Target, a HicB family antitoxin from a Bacteroidota type II toxin-antitoxin system: MSKKGQYRGILTGKKFMHKIRLRLYIWSEDKVFFVYAPALDLTGYGNTETEAKDSFTHILQETVSYMENKDTLFDELERLGWTTNRTKRRVKAPDIKEMKEDNEEFRIISSKPNVKTIDESLELAI

Starting binder, a 90-residue minibinder: MSEAEELIRLVEEALEEFVASGRISEAEIDYFLERLRSRVSDPNDAIEIASEMEQAANRFFGRTPESRKLLRELRQAFRKAVAEVRRAQQ

The two are predicted to dock like this:
């Protein structure tokens, strides 16, 4: 079992549900809520926290589906620092320490005084 | 000018800076902006456009190691633009 905010999920092919666990960073500025996942470099937007989470989930589903359709999912995850096992179709998100070393945007966002963190288990239908 | 149109204008300005630095071609920007404009369903909802921008950027601007840095900088610009539109409209 990995550290807090890290999750090993099984990503299977185009006809399977994918269960992913992500650490999300939530904050607001000027009446806009943002939901950010450093492990995937994705952002959701909303007028409320709930809307931003829904936006994020939609964007994640579209992004993963797009990468699966291009047959680039494992390559993209590896470039983001994920550990992959292509034979067993398993993936593991990078450790938070590693992401902070490699991602200035994440360092900035995670240092915001009012940023909220949550761990979400997301299921994708691809 | 609507909230959505103002957001697209600010995004266009940000993208031009990337063209000037040679990181994005004008053809790539034209296609990206055309996609955004074609997807506007509520001209007063910058949030809808911001969500579309995020989605389109992932698809249009590649995900090579070099493009990861570009995508992160674009996302910073997008978030800044959304906040700016909201600040100016409120």
């Amino acid at each position: 079992m990995s550290k807090k905010g890290q999750y090993r999920g099984i990503l299977t092919g185009k006809k399977f549900m994918h269960k992913i666990r992500l650490r999300l960073y939530i904050w607001s500025e000027d009446k806009v809520f943002f939901v950010y996942a450093p492990a995937l470099d994705l952002t959701g937007y909303g007028n409320t926290e709930t809307e931003a989470k829904d936006s994020f989930t939609h964007i994640l589903q579209e992004t993963v589906s797009y990468m699966e359709n291009k047959d680039t999912l494992f390559d993209e995850l590896e470039r983001l620092g994920w550990t992959t096992n292509r034979t067993k179709r398993r993936v593991k998100a990078p450790d938070i320490k590693e992401m902070k070393e490699d991602n200035e945007e994440f360092r900035i966002i995670s240092s915001k005084p009012n940023v909220k963190t949550i761990d979400e288990s997301l299921e994708l239908a691809i | 000018m609507s909230e959505a149109e103002e957001l697209i204008r600010l995004v266009e300005e940000a993208l031009e800076e990337f063209v000037a630095s040679g990181r994005i071609s004008e053809a790539e920007i034209d296609y990206f902006l055309e996609r955004l404009r074609s997807r506007v369903s509520d001209p007063n909802d910058a949030i809808e456009i911001a969500s579309e921008m995020e989605q389109a950027a992932n698809r249009f601007f590649g995900r090579t190691p070099e493009s990861r840095k570009l995508l992160r900088e674009l996302r910073q610009a997008f978030r800044k633009a959304v906040a700016e539109v909201r600040r100016a409209q409120q």

The site combined a strand surface, carrying target V32, F34, T43 and Y45, with a helix bearing target I59, E62 and Y66. Acidic target residues, including D30, D41, E76 and E105, lay around it. The binder approached mainly with its third and fourth helices. All structures and binding effects described here, however plausible, were computed rather than measured.

## Design 1: P43F

The P43F variant was predicted to engage the target more strongly than the starting binder, and became the current lead. Neither residue at this loop position made steady contact, and binder R86 lost a hydrogen bond to the target K31 backbone, so the contacts did not explain the gain.

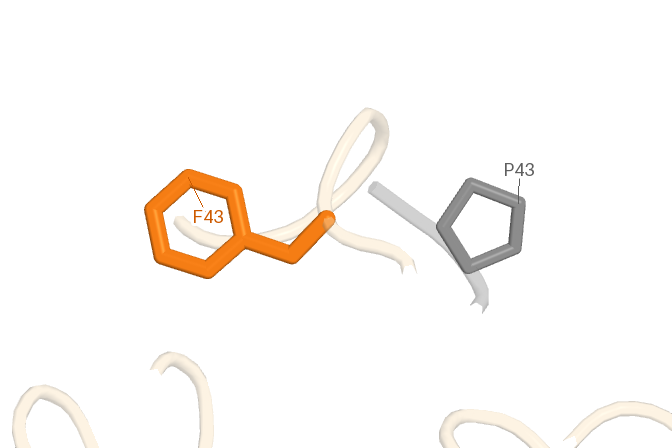
P43F, with the old binder laid onto the new pose and no target residue near enough to draw; close-ups show old side chains gray, new ones orange and target residues blue. Dashes in these pictures mark polar contacts in a single prediction; some don't hold up in repeat predictions, and the text doesn't count them.

## Design 2: R86Y

Put simply, R86Y made the modelled binder stick far less tightly than the current lead. On helix 4, tyrosine kept the contact with target V32 and the hydrogen bond to target N47, but no longer reached target D30. Losing a positive charge near that acidic loop may have been costly.

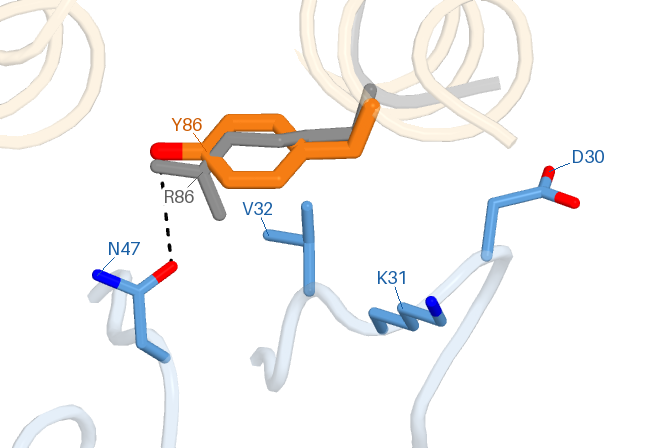
R86Y with target D30, K31, V32 and N47.

## Design 3: N58Q/R59Q/F78R

Once N58Q/R59Q/F78R was introduced, the predicted interaction weakened sharply, and no reliable pose emerged. Binder R59 had formed a salt bridge with target E62, while binder N58 and F78 had only grazed the target. No single swap could be blamed.

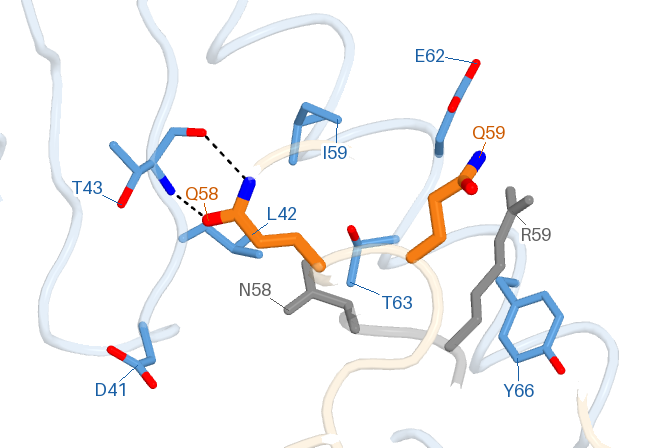
N58Q/R59Q with target D41, L42, T43, I59, E62, T63 and Y66.

## Design 4: E52L

Given E52L, the binder was expected to bind worse than the current lead. Neither side chain at this helix 3 position touched the target steadily. Binder Q76 lost contact with target E105, and binder R79 stopped resting against target T43, suggesting an indirect effect.

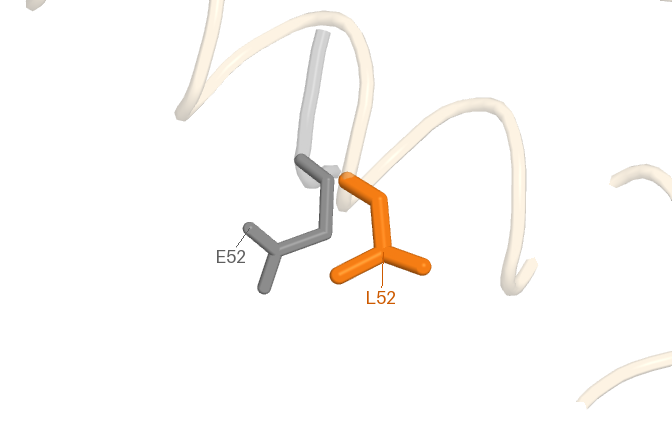
E52L, with no target residue near enough to draw.

## Design 5: I47F/R59Q/R86Y

When the binder took on I47F/R59Q/R86Y, its predicted engagement was greatly impaired. The three positions lost, respectively, contact with target V32, the salt bridge to target E62 and contact with target D30. R86Y had been damaging alone, so the others' shares remained uncertain.

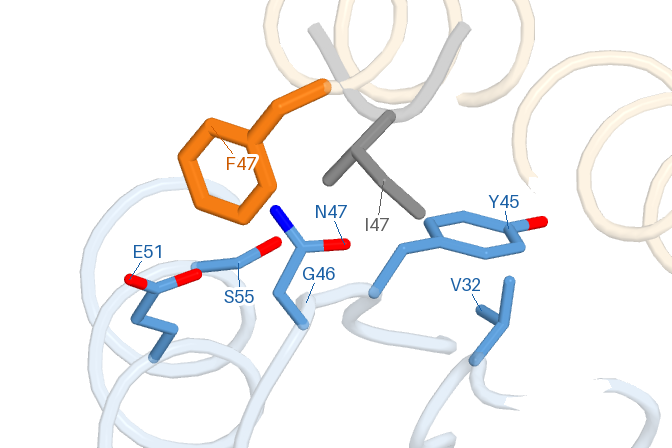
I47F with target V32, Y45, G46, N47, E51 and S55.

## Design 6: E54F

The E54F variant engaged the target far less strongly in the model, which found no dependable pose. From helix 3, binder E54 had hydrogen-bonded to the target T43 backbone and lain against target T43 and I59. A bulky ring could not supply that bond.

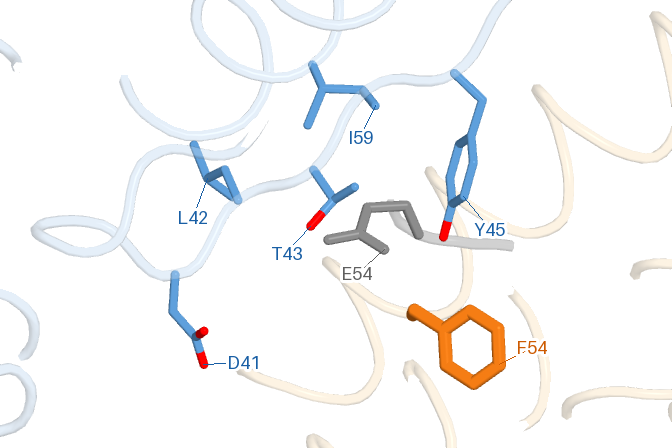
E54F with target D41, L42, T43, Y45 and I59.

## Design 7: E54S

E54S left the binder sticking much less tightly in the prediction. Serine only brushed target T43, Y45 and I59, and the backbone hydrogen bond disappeared. Polarity without glutamate's reach was apparently insufficient.

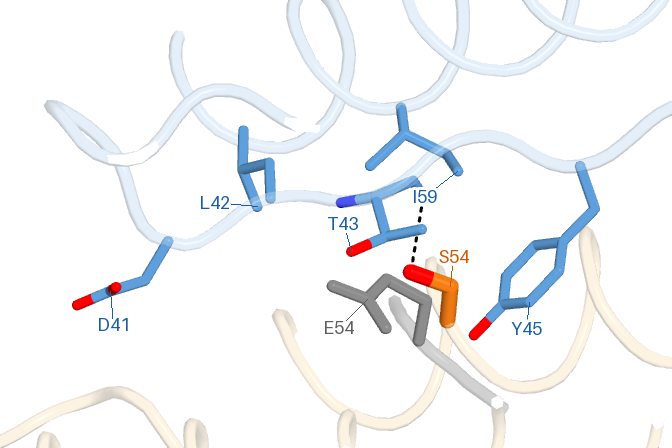
E54S with target D41, L42, T43, Y45 and I59.

## Design 8: R87E

With R87E introduced, the computed interaction weakened greatly. Near the end of helix 4, a salt bridge to target D30 gave way to two neighbouring negative charges, whose repulsion probably accounted for the loss.

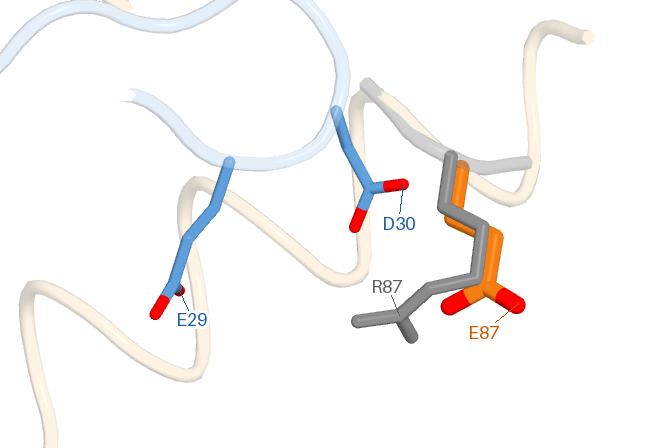
R87E with target E29 and D30.

## Design 9: S38A/Q55I/R59Q

Given S38A/Q55I/R59Q, the binder was predicted to bind better, and this became the current lead. On helix 3, binder Q55 had touched only target I59, whereas isoleucine also lay against target H58 and E62. Binder Q59 gave up the salt bridge to target E62 but hydrogen-bonded through its backbone to target Y66. Binder position 38 stayed out of contact.

Elsewhere, binder E52 and E54 gained hydrogen bonds to target H58 and Y45, respectively. Broader nonpolar packing plausibly helped, although no swap was tested alone.

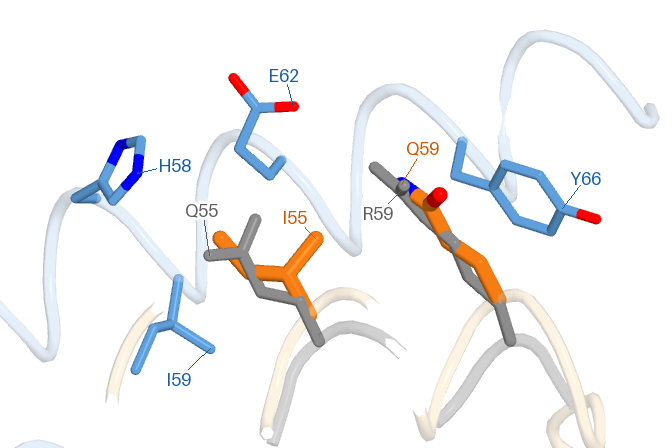
Q55I/R59Q with target H58, I59, E62 and Y66.

## Design 10: S51M/I55L/R75Y

On taking up S51M/I55L/R75Y, the binder's modelled engagement was severely impaired. Methionine lost the hydrogen bond to target S55, and leucine missed target H58. Tyrosine gave up arginine's salt bridges to target D41 and E105 and its hydrogen bond to the D41 backbone. Any of these losses could have contributed.

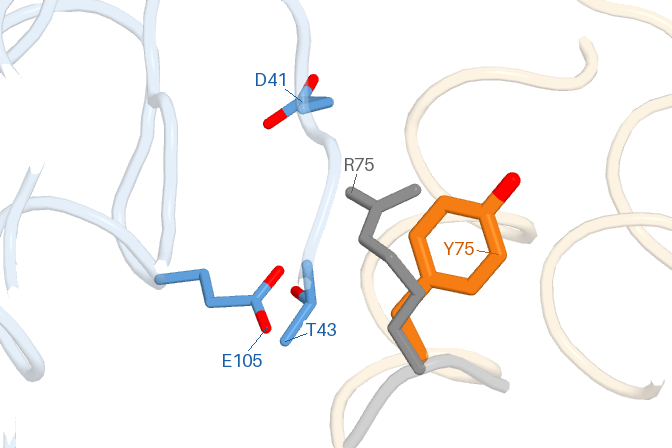
R75Y with target D41, T43 and E105.

## Design 11: F78N

The F78N variant was predicted to engage the target more strongly than the current lead, and replaced it. Phenylalanine on helix 4 had only skimmed target Y45, whereas asparagine rested against it and formed a hydrogen bond. Binder V82 also gained contact with target F34. A small amide seemed to suit this tyrosine better than a second ring did.

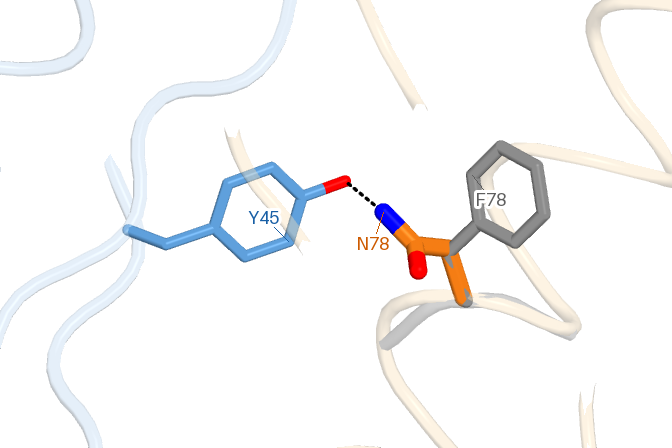
F78N with target Y45.

## Design 12: E54D/R72D/V82A

E54D/R72D/V82A made the binder stick far less tightly in the model, with no trustworthy pose. The swaps shortened the side chain that had bonded to target T43 and Y45, reversed a charge paired with target D41, and trimmed a valine nestled among target V32, F34 and Y45. Their effects could not be separated.

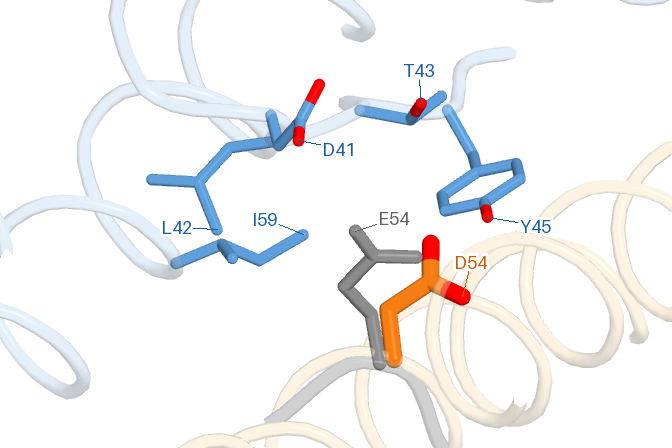
E54D, laid onto the earlier design's pose, with target D41, L42, T43, Y45 and I59.

## Design 13: I47F

Once I47F was introduced alone, the predicted interaction weakened markedly. The ring on helix 3 kept isoleucine's contacts with target V32, Y45 and G46 and added target N47. However, binder Q59 lost its bond to target Y66, and binder R63 left target M67. The added bulk may have disturbed the seating of the helix.

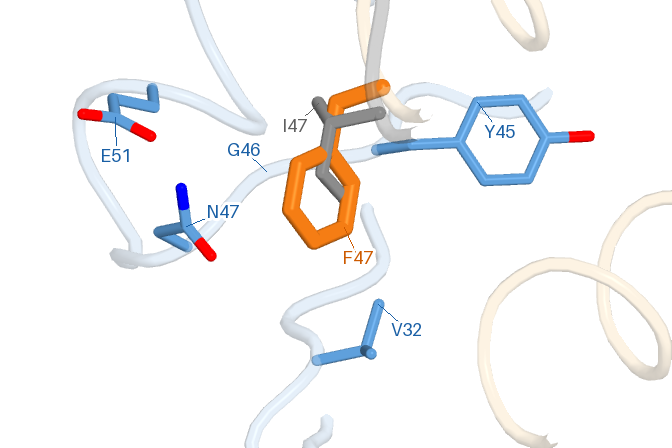
I47F with target V32, Y45, G46, N47 and E51.

## Design 14: T64V/R68G/R87H

Given T64V/R68G/R87H, the binder was expected to bind far worse, and it adopted a different pose. Binder position 87 lost its salt bridge to target D30, position 68 left target R79, and position 64 remained marginal. Glycine may also have loosened helix 4, but the rearrangement obscured individual causes.

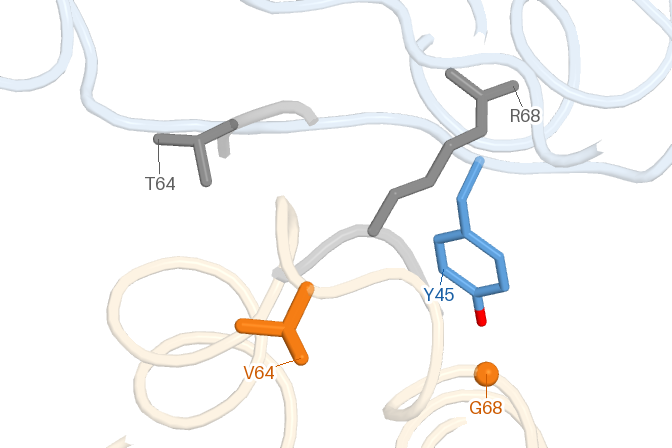
T64V/R68G with target Y45, the old binder laid onto the new pose.

## Design 15: R63I

When the binder took on R63I, its computed engagement was impaired. From the loop between helices 3 and 4, arginine had bonded to the backbones of target L40 and D41 and formed a salt bridge with target E76. Isoleucine touched target L80 and made a backbone hydrogen bond to target E76, apparently an incomplete replacement.

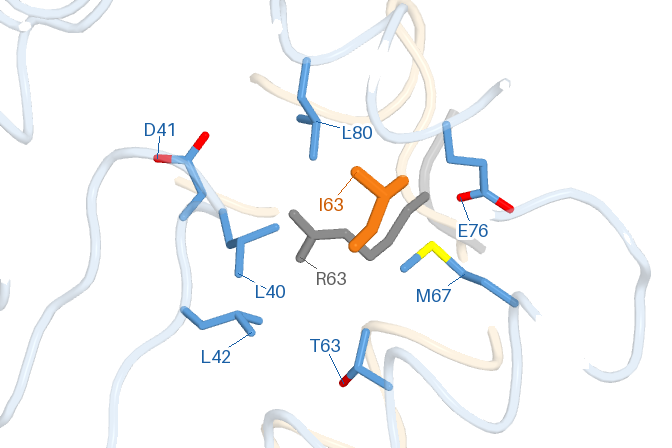
R63I with target L40, D41, L42, T63, M67, E76 and L80.

## Design 16: E54Q/R68Y/R79F

The E54Q/R68Y/R79F variant engaged the target far less strongly in the prediction. Glutamine kept the bond to the target T43 backbone but lost target Y45, and tyrosine made no lasting contact. Binder R79 had stretched across target W27, F34, T43 and Y45, bonding to target T43 and E105; phenylalanine touched only target E29 and F34. That was the widest loss of contacts, though its effect was not isolated.

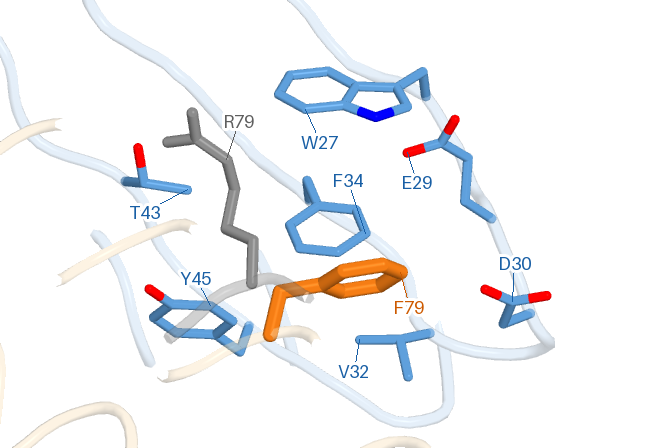
R79F with target W27, E29, D30, V32, F34, T43 and Y45.

## Design 17: I47S

In short, I47S made the modelled binder stick much less tightly. Serine lost the contacts with target V32, Y45 and G46, and the pose changed. Together with I47F, this suggested a need for a nonpolar side chain of intermediate size.

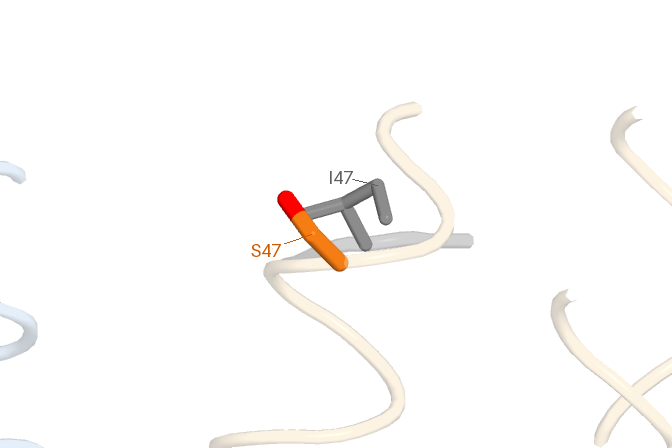
I47S, with the old binder laid onto the new pose and no target residue near enough to draw.

## Design 18: I55M/P65G/L70Q

After I55M/P65G/L70Q was introduced, the predicted interaction weakened greatly. Methionine kept isoleucine's partners, glycine largely lost proline's contact with target R79, and binder position 70 stayed out of contact. Binder R63 lost its bonds to the target L40 and D41 backbones, perhaps because glycine made the adjoining loop more flexible.

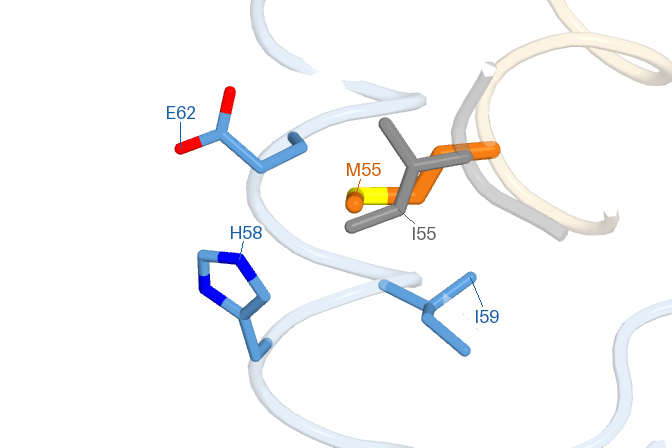
I55M with target H58, I59 and E62.

## Design 19: E54R

Given E54R, the binder was expected to bind far worse, and no convincing pose was found. Long, positive arginine could not accept hydrogen bonds as glutamate had. Alongside the other swaps here, this suggested that both length and hydrogen-bonding chemistry mattered.

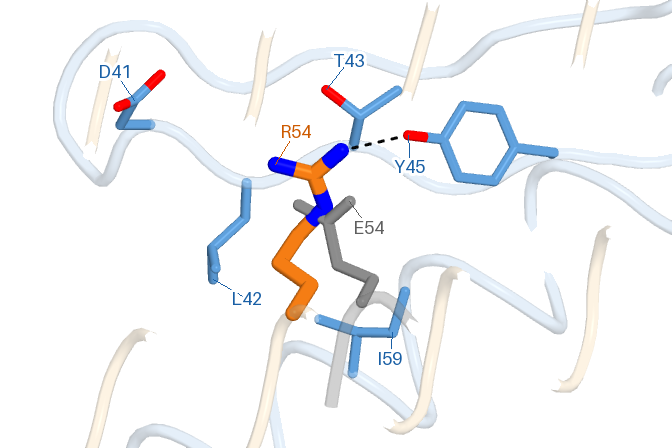
E54R with target D41, L42, T43, Y45 and I59.

## The resulting binder

Design 11 was the best overall, carrying S38A/P43F/Q55I/R59Q/F78N. It was predicted to bind far better than the starting binder, with a confidently modelled interface.

Final sequence: MSEAEELIRLVEEALEEFVASGRISEAEIDYFLERLRARVSDFNDAIEIASEMEIAANQFFGRTPESRKLLRELRQANRKAVAEVRRAQQ

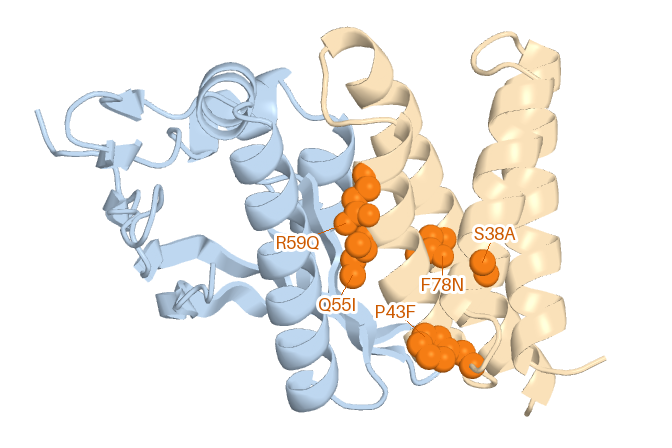
The final complex, with the target pale blue, the binder pale orange and side chains that differ from the start as orange spheres.

The predictions favored a binder closely fitted around target T43 and Y45. Binder position 54 called for glutamate, which bonded to both, position 47 for a medium-sized nonpolar residue such as isoleucine, and position 78 for asparagine over phenylalanine. Binder V82 and R79 covered the adjoining strand surface, and binder I55 and Q59 met the target helix, although these were tested only in combination.

Around this centre, the predictions favored arginines facing the target's acidic residues: binder R63 at target E76, binder R86 and R87 near target D30 and, on less direct evidence, binder R72 and R75 at target D41. They weighed against replacing binder E54, making position 47 bulky or small and polar, removing those positive charges, and placing an acid beside target D30.